The target was an F5/8 type C domain-containing protein from Stentor coeruleus, possibly just one domain of it: MYLPKKCLAIGNTCVNNYYYQVKSFDVKPWPPDRGKNITIDMGGVFHQSVTVADIGIGQSINNQSWKYSTVTVNQAFSNGESHTFSTAIPAGSDPGSYYIQYSLKGLSDIFIACWSFEYQLS

The starting binder was a nanobody of 116 residues: QVQLVESGGGLVRTGGSLRLSCAASGSTLRNMIVKWYRQAPGLQREWIATILVNGVTKYASSVEGRFTGSRENEETVYLYLNNLEPEDTAVYYCEVVPIRNFKSYWGQGTQVTVSS

Co-folded model of the target and the binder:
């Protein structure tokens, strides 16, 4: 059976966890423009009452060492609550392969959610 | 402090196969990106493979099609080396990158020697 390979523009979950079920993951603009920002929108539903302390953003360029930054959230969410996390980051200014990890981190250094995606800049 | 142990190196003839292992002492690799490198004497360390947490694996062009990375359990990540050639002779290292903070840890390496 032959199926054409499709470029995975929106990515995949990076952990199995039970805190936040990702329902949507959108990156705009797509494909990213070199030297411009992208906006990441991750929507989902909490399955536990939990506080999100930070959004963690990991970036690897051309299979180099990861860079890591955080965005403070410090917000409590209830079991059953839906919420969309939205973060703007630079897409990058150098040509190459980009791999991004977008995660929600709890107060006790727990992973609440993790999503990764990749793109090319030319 | 995470301590890594690579194992599975050895001496093989051209065309042979080996299975390398990367294991963390007293911990799991469940939430850790595992990267493999090699270093021949006098050369810079060369990236050869990345095994992501979800099992997706990426390879350097020099080894693609011959080497396969695999997460077979939560304690150990493997690198299968097939169709080995003398130029594959090197010390092979794993680097472990926890996805919670991206502070990497390195093993001490395992020697692979491929004879003619």
């Amino acid at each position: 059976m032959y199926l054409p390979k499709k470029c995975l523009a929106i990515g995949n979950t990076c952990v199995n966890n039970y805190y936040y079920q990702v329902k949507s993951f959108d990156v705009k603009p797509w494909p990213p423009d070199r030297g411009k920002n992208i906006t990441i929108d991750m929507g989902g539903v909490f399955h536990q009452s939990v506080t999100v302390a930070d959004i963690g953003i990991g970036q690897s360029i051309n299979n180099q060492s990861w860079k890591y930054s955080t965005v403070t959230v410090n917000q409590a969410f209830s079991n059953g609550e839906s919420h969309t996390f939205s973060t703007a980051i630079p897409a990058g200014s150098d040509p190459g392969s980009y791999y991004i990890q977008y995660s929600l981190k709890g107060l006790s250094d727990i992973f609440i959610a993790c999503w990764s995606f990749e793109y090319q800049l030319s | 402090q995470v301590q890594l142990v690579e194992s599975g190196g050895g001496l093989v003839r051209t065309g042979g196969s080996l299975r390398l292992s990367c294991a963390a002492s007293g911990s799991t690799l469940r939430n850790m990106i595992v990267k493999w490198y090699r270093q021949a004497p006098g050369l810079q360390r060369e990236w050869i493979a990345t095994i992501l947490v979800n099992g997706v694996t990426k390879y350097a062009s020099s080894v693609e099609g011959r080497f396969t990375g695999s997460r077979e359990n939560e304690e150990t990540v493997y690198l299968y080396l097939n169709n080995l050639e003398p130029e594959d002779t090197a010390v092979y290292y794993c680097e472990v990158v926890p996805i919670r903070n991206f502070k990497s840890y390195w093993g001490q390496g395992t020697q692979v020697t491929v004879s003619s």

Residues are numbered sequentially along each chain, not by an antibody scheme. Nothing here was measured: every structure and outcome is a computed prediction.

The site was a face of the target's strands and their neighbouring loops. Binder I33, V97 and F102 gathered around target W66, binder L52 lay on target Y99, and binder I99 and R100 covered target F111. Salt bridges joined binder K58 to target E118 and binder R100 to target D109. Each design was compared with its parent sequence, the best one so far.

The first swap, F102W in CDR3, was predicted to be harmful. The phenylalanine had nestled among target G58, W66, Y68 and Q101, whereas the tryptophan design could not be placed reliably. The larger ring may not have fitted that space.

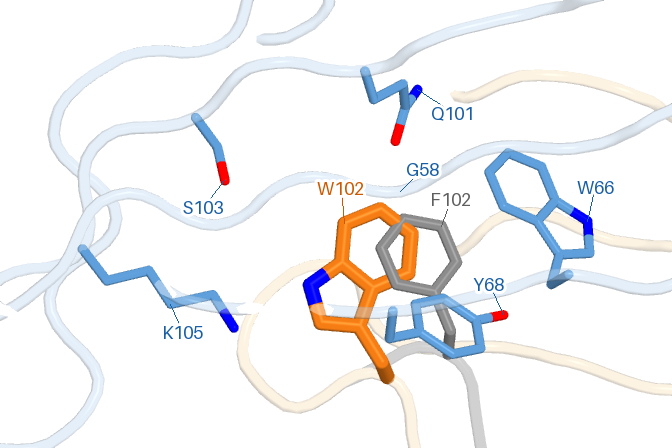
F102W beside target G58, W66, Y68 and Q101, with the old side chain gray, the new one orange and target residues blue. Throughout, dashed lines are the polar contacts of just the one model drawn; the discussion ignores those that don't recur across predictions.

I33V, in CDR1, underperformed in silico. Isoleucine had rested against target W66, and with valine the binding arrangement became uncertain. Being one carbon smaller, valine perhaps covered the ring less well.

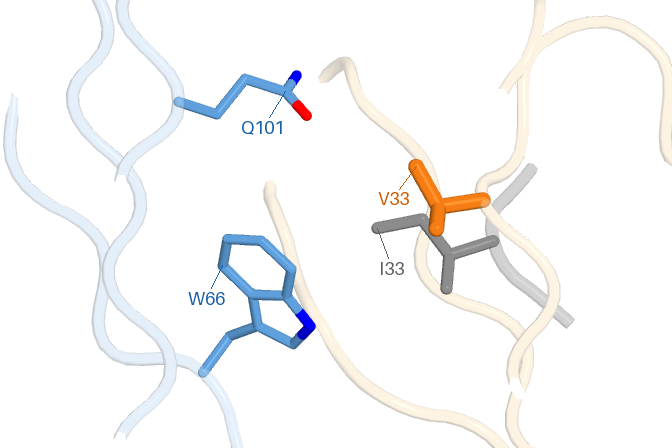
I33V with target W66 and Q101.

N101D in CDR3 was predicted to be harmless, but brought no gain and was not kept. Both side chains only grazed target Y68, which may be why the added negative charge mattered little.

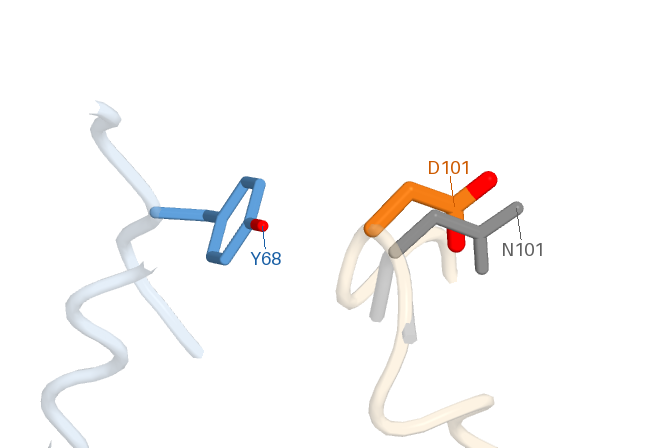
N101D next to target Y68.

With I33L, predicted affinity was lower. Leucine matches isoleucine in size but branches farther from the backbone, and no dependable model of the complex emerged. The contact with target W66 seemed to depend on shape as well as hydrophobicity.

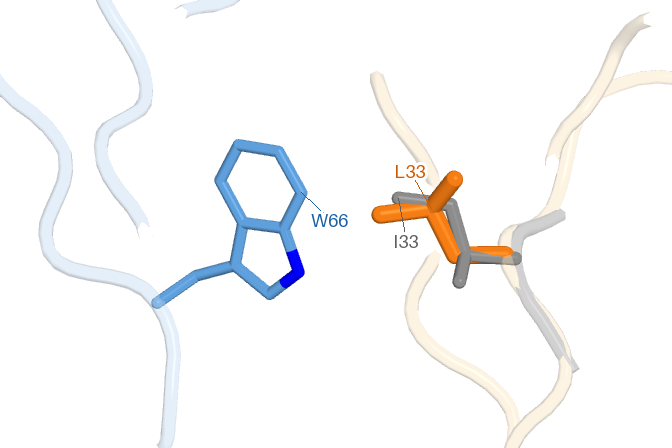
I33L near target W66, with the variant laid onto the earlier design's pose.

N54M, in CDR2, was predicted to bind better. Asparagine had merely brushed target N12 and T13, while methionine lay along C14, V15 and N16 of the same loop. Its long, flexible, nonpolar side chain probably buried surface that asparagine could not reach. This design became the parent sequence.

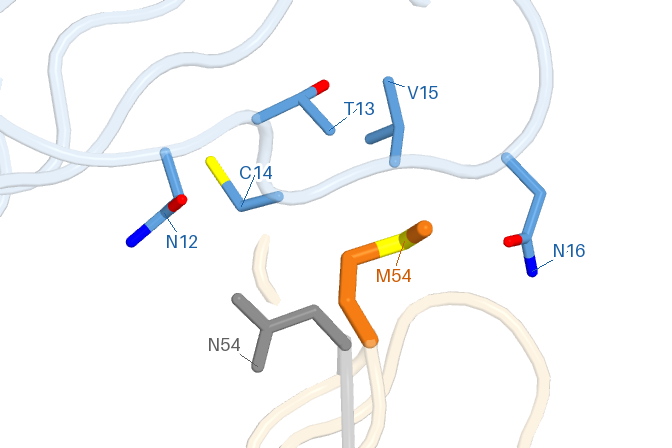
N54M and the target loop from N12 to N16.

I33V was tried again on this background and was expected to reduce affinity sharply. Once more, trimming the side chain that met target W66 left the binder without a convincing placement, even with methionine in CDR2.

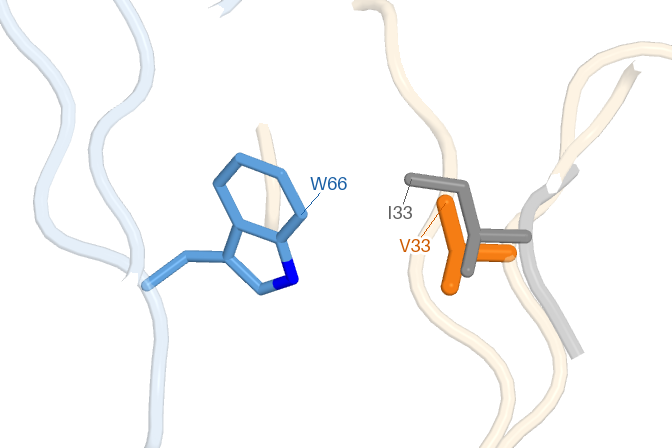
I33V beside target W66.

The CDR2 swap L52F outperformed the parent sequence in silico by a wide margin and was carried forward. Both residues pressed against target Y99, so the gain did not come with a new partner. A plausible reading is that a flat aromatic ring offered the tyrosine a broader surface than leucine had.

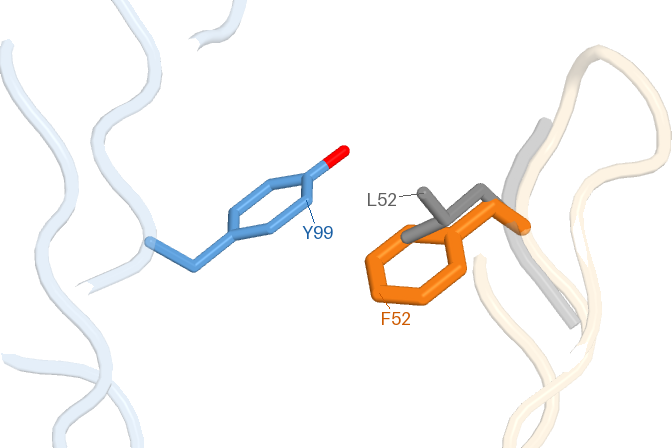
L52F with target Y99.

Together, I99T and F102W were predicted to be very harmful. Binder I99 had touched target F111 and made a backbone hydrogen bond to target Q101, while binder F102 had sat beside target W66 and Y68. The new design had no trustworthy pose. F102W had already fared poorly alone, so the part played by the smaller, polar threonine could not be separated out.

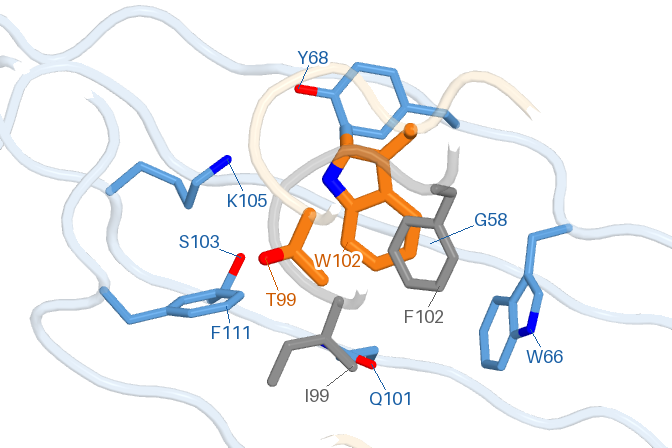
I99T and F102W among target W66, Y68, Q101 and F111.

Predicted affinity was far lower with N31G in CDR1. Asparagine had only skimmed target V15, and glycine made no lasting contact. Elsewhere, binder R100 no longer held its charge near the like charge of target K105. Neither change explains so large a loss, though glycine may have made the loop too flexible.

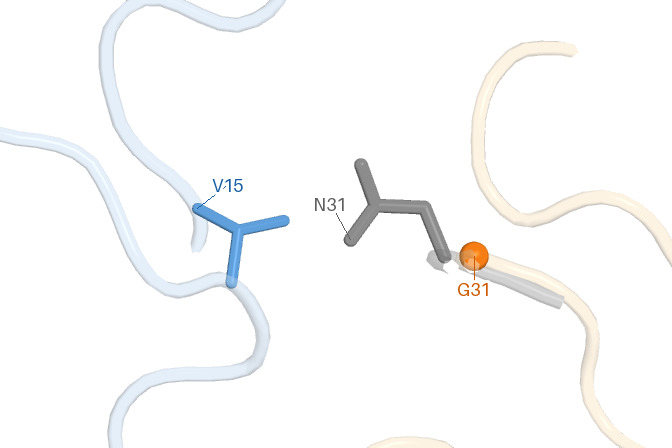
N31G near target V15.

The design combining F52P and R100Y was predicted to bind far worse, and its position on the target was unresolved. It gave up the ring on target Y99, along with an arginine that had leaned on target K105 and F111. Proline could also have distorted the CDR2 backbone, but neither swap was tested alone.

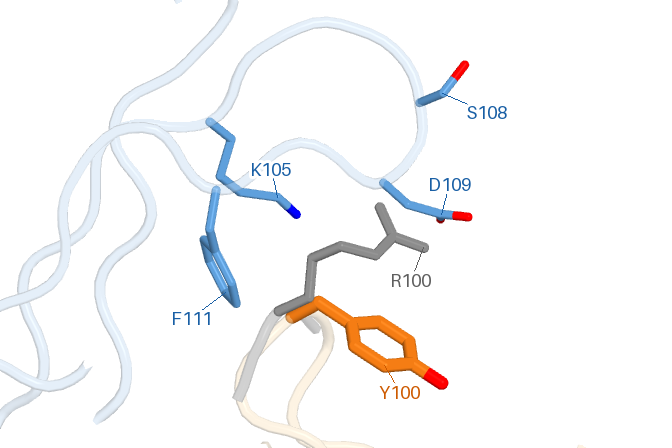
R100Y with target K105, D109 and F111.

R100L underperformed in silico. Leucine kept the backbone hydrogen bonds to target Y68 and K105, lay against target K105, D109 and F111, and removed the close approach of positive charges. Those contacts do not account for the loss. Perhaps a long, charged side chain suited the surroundings of target D109 better than a greasy one.

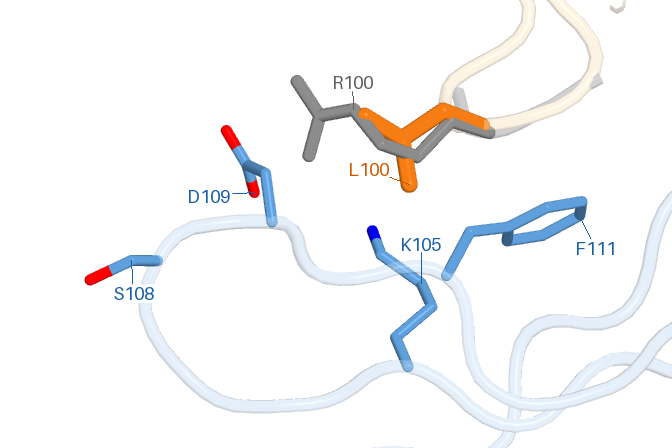
R100L among target K105, S108, D109 and F111.

M54N, which restored the original residue, was expected to reduce affinity greatly. Methionine's packing along target T13 to N16 gave way to a faint touch on target N12 and T13. Binder R100 gained a hydrogen bond to the backbone of target D109 and drew its charge away from target K105, but that apparently did not compensate. The reversal supported the case for methionine.

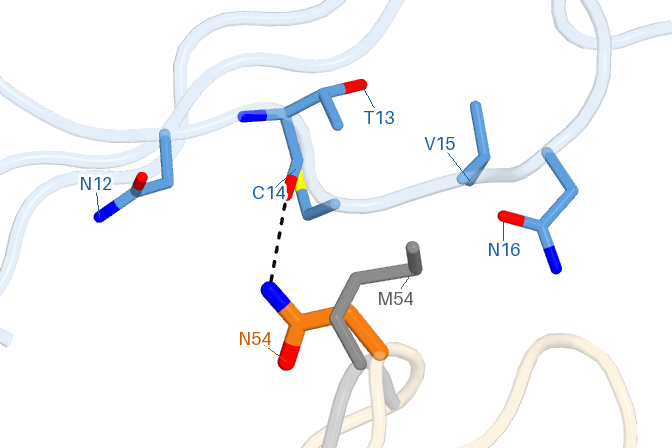
M54N beside target residues N12 to N16.

The pair K35R and V56R was predicted to be helpful. In CDR1, lysine had hydrogen-bonded to the backbone of target N63. Arginine, with its broad head of hydrogen bond donors, kept that link, bonded to target S60 and the Q64 backbone, and lay against target N63 and W66. In CDR2, valine had made no consistent contact, whereas R56 formed a salt bridge with target E118. Binder I33 also reached target Y99, and binder Y37 bonded to the target N63 backbone. Both swaps entered the parent sequence, and the credit could belong to either or both.

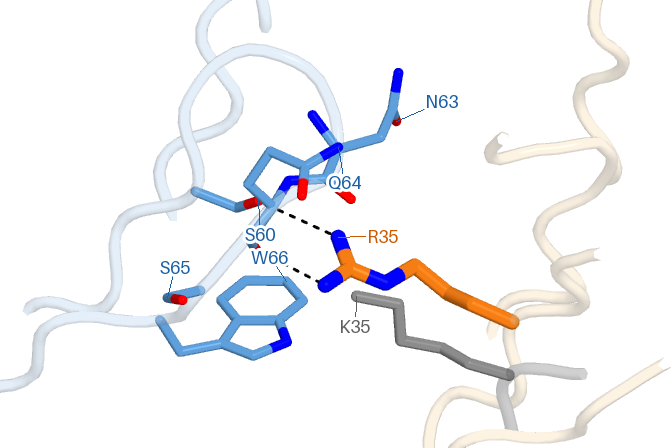
K35R with target S60, N63, Q64 and W66.

E95D in CDR3 was predicted to be strongly harmful. Glutamate had only glanced off target W66, and the shorter aspartate had no stable target contact. Meanwhile, binder R35 lost its hydrogen bond to target S60 and its packing against target N63. This suggested that E95 worked indirectly, holding the arginine in position.

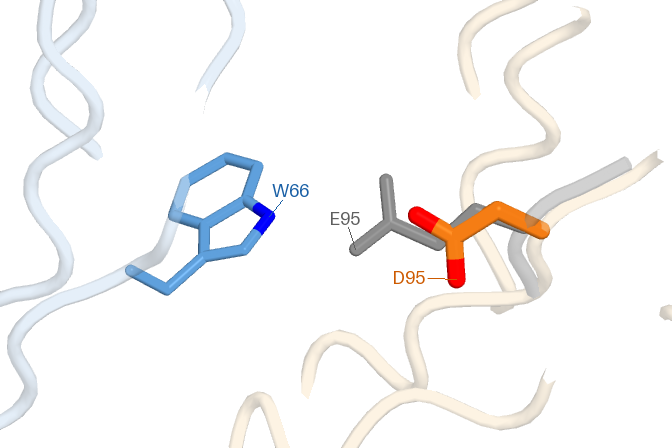
E95D near target W66.

With R35H and F102Y together, predicted affinity was much lower. The binder shifted on the target. Histidine still touched target W66 and hydrogen-bonded to target Y68, but arginine's bonds to target S60, N63 and Q64 were gone. Tyrosine sat against target G56, Y68 and T70 and bonded to target S103, leaving W66 behind. Binder I33, Y37 and I99 also lost their respective links to target Y99, N63 and Q101. Either swap could have driven the rearrangement.

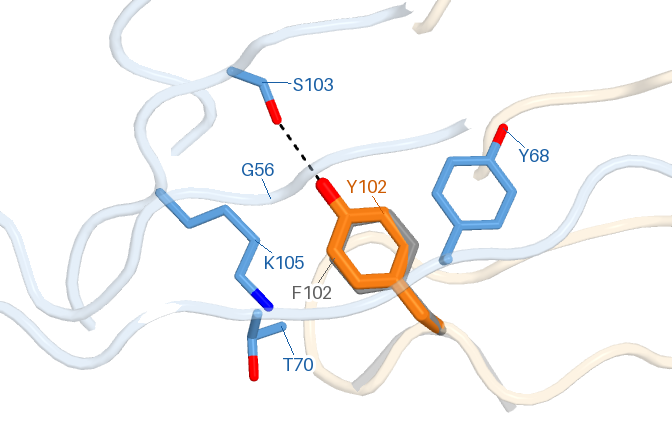
F102Y with target G56, Y68, T70 and S103, with the old binder laid onto the new pose.

R100K left predicted affinity about the same and was not adopted. In this parent sequence, arginine formed a salt bridge with target D109. Lysine lacked it but kept the backbone hydrogen bonds to target Y68 and K105 and the contact with target F111, while binder I33 slipped off target Y99. Set beside R100L, this hinted that a long, positive side chain mattered more than that particular salt bridge.

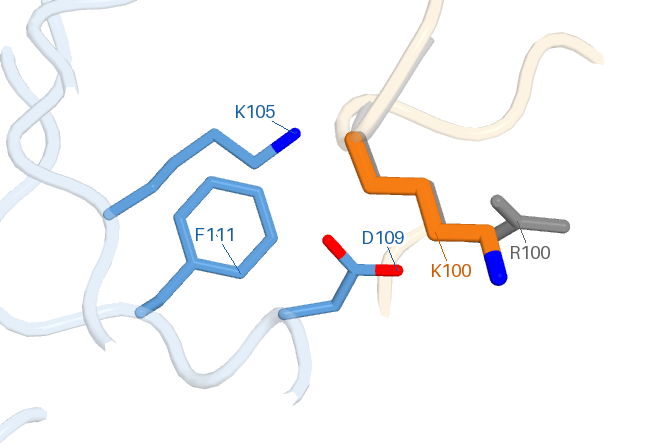
R100K beside target K105, D109 and F111.

The best design overall carried K35R, L52F, N54M and V56R: QVQLVESGGGLVRTGGSLRLSCAASGSTLRNMIVRWYRQAPGLQREWIATIFVMGRTKYASSVEGRFTGSRENEETVYLYLNNLEPEDTAVYYCEVVPIRNFKSYWGQGTQVTVSS

It was predicted to bind far better than the starting nanobody, and its interface was modelled with confidence.

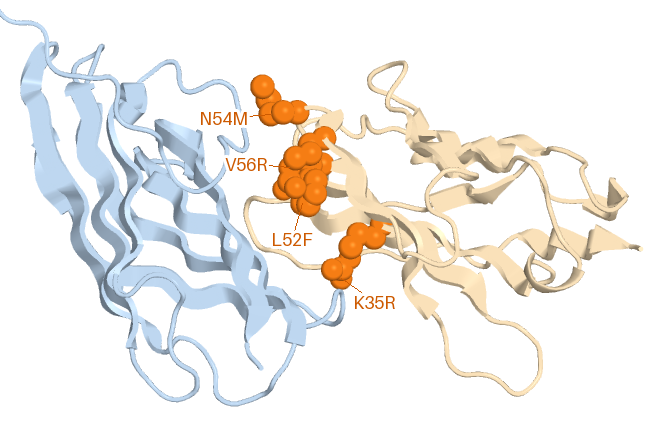
The final complex, with the target pale blue, the binder pale orange and the side chains changed by K35R, L52F, N54M and V56R as orange spheres.

For this target, the predictions favored closely fitted nonpolar side chains on its aromatic residues: binder I33, V97 and F102 around target W66, binder F52 on target Y99, and binder I99 on target F111. They also favored methionine at binder position 54, reaching the target loop around V15. On the polar side, they preferred arginines at binder positions 35 and 56, tested only as a pair. The first engaged the target's N63 loop, apparently supported by binder E95, and the second joined binder K58 at target E118. Binder position 100 accepted arginine or lysine.

The predictions argued against shrinking or rebranching binder I33, enlarging F102 to tryptophan, or putting leucine at position 100. They also disfavored glycine at binder position 31 and aspartate at 95, a reminder that residues with little target contact are not always free to change.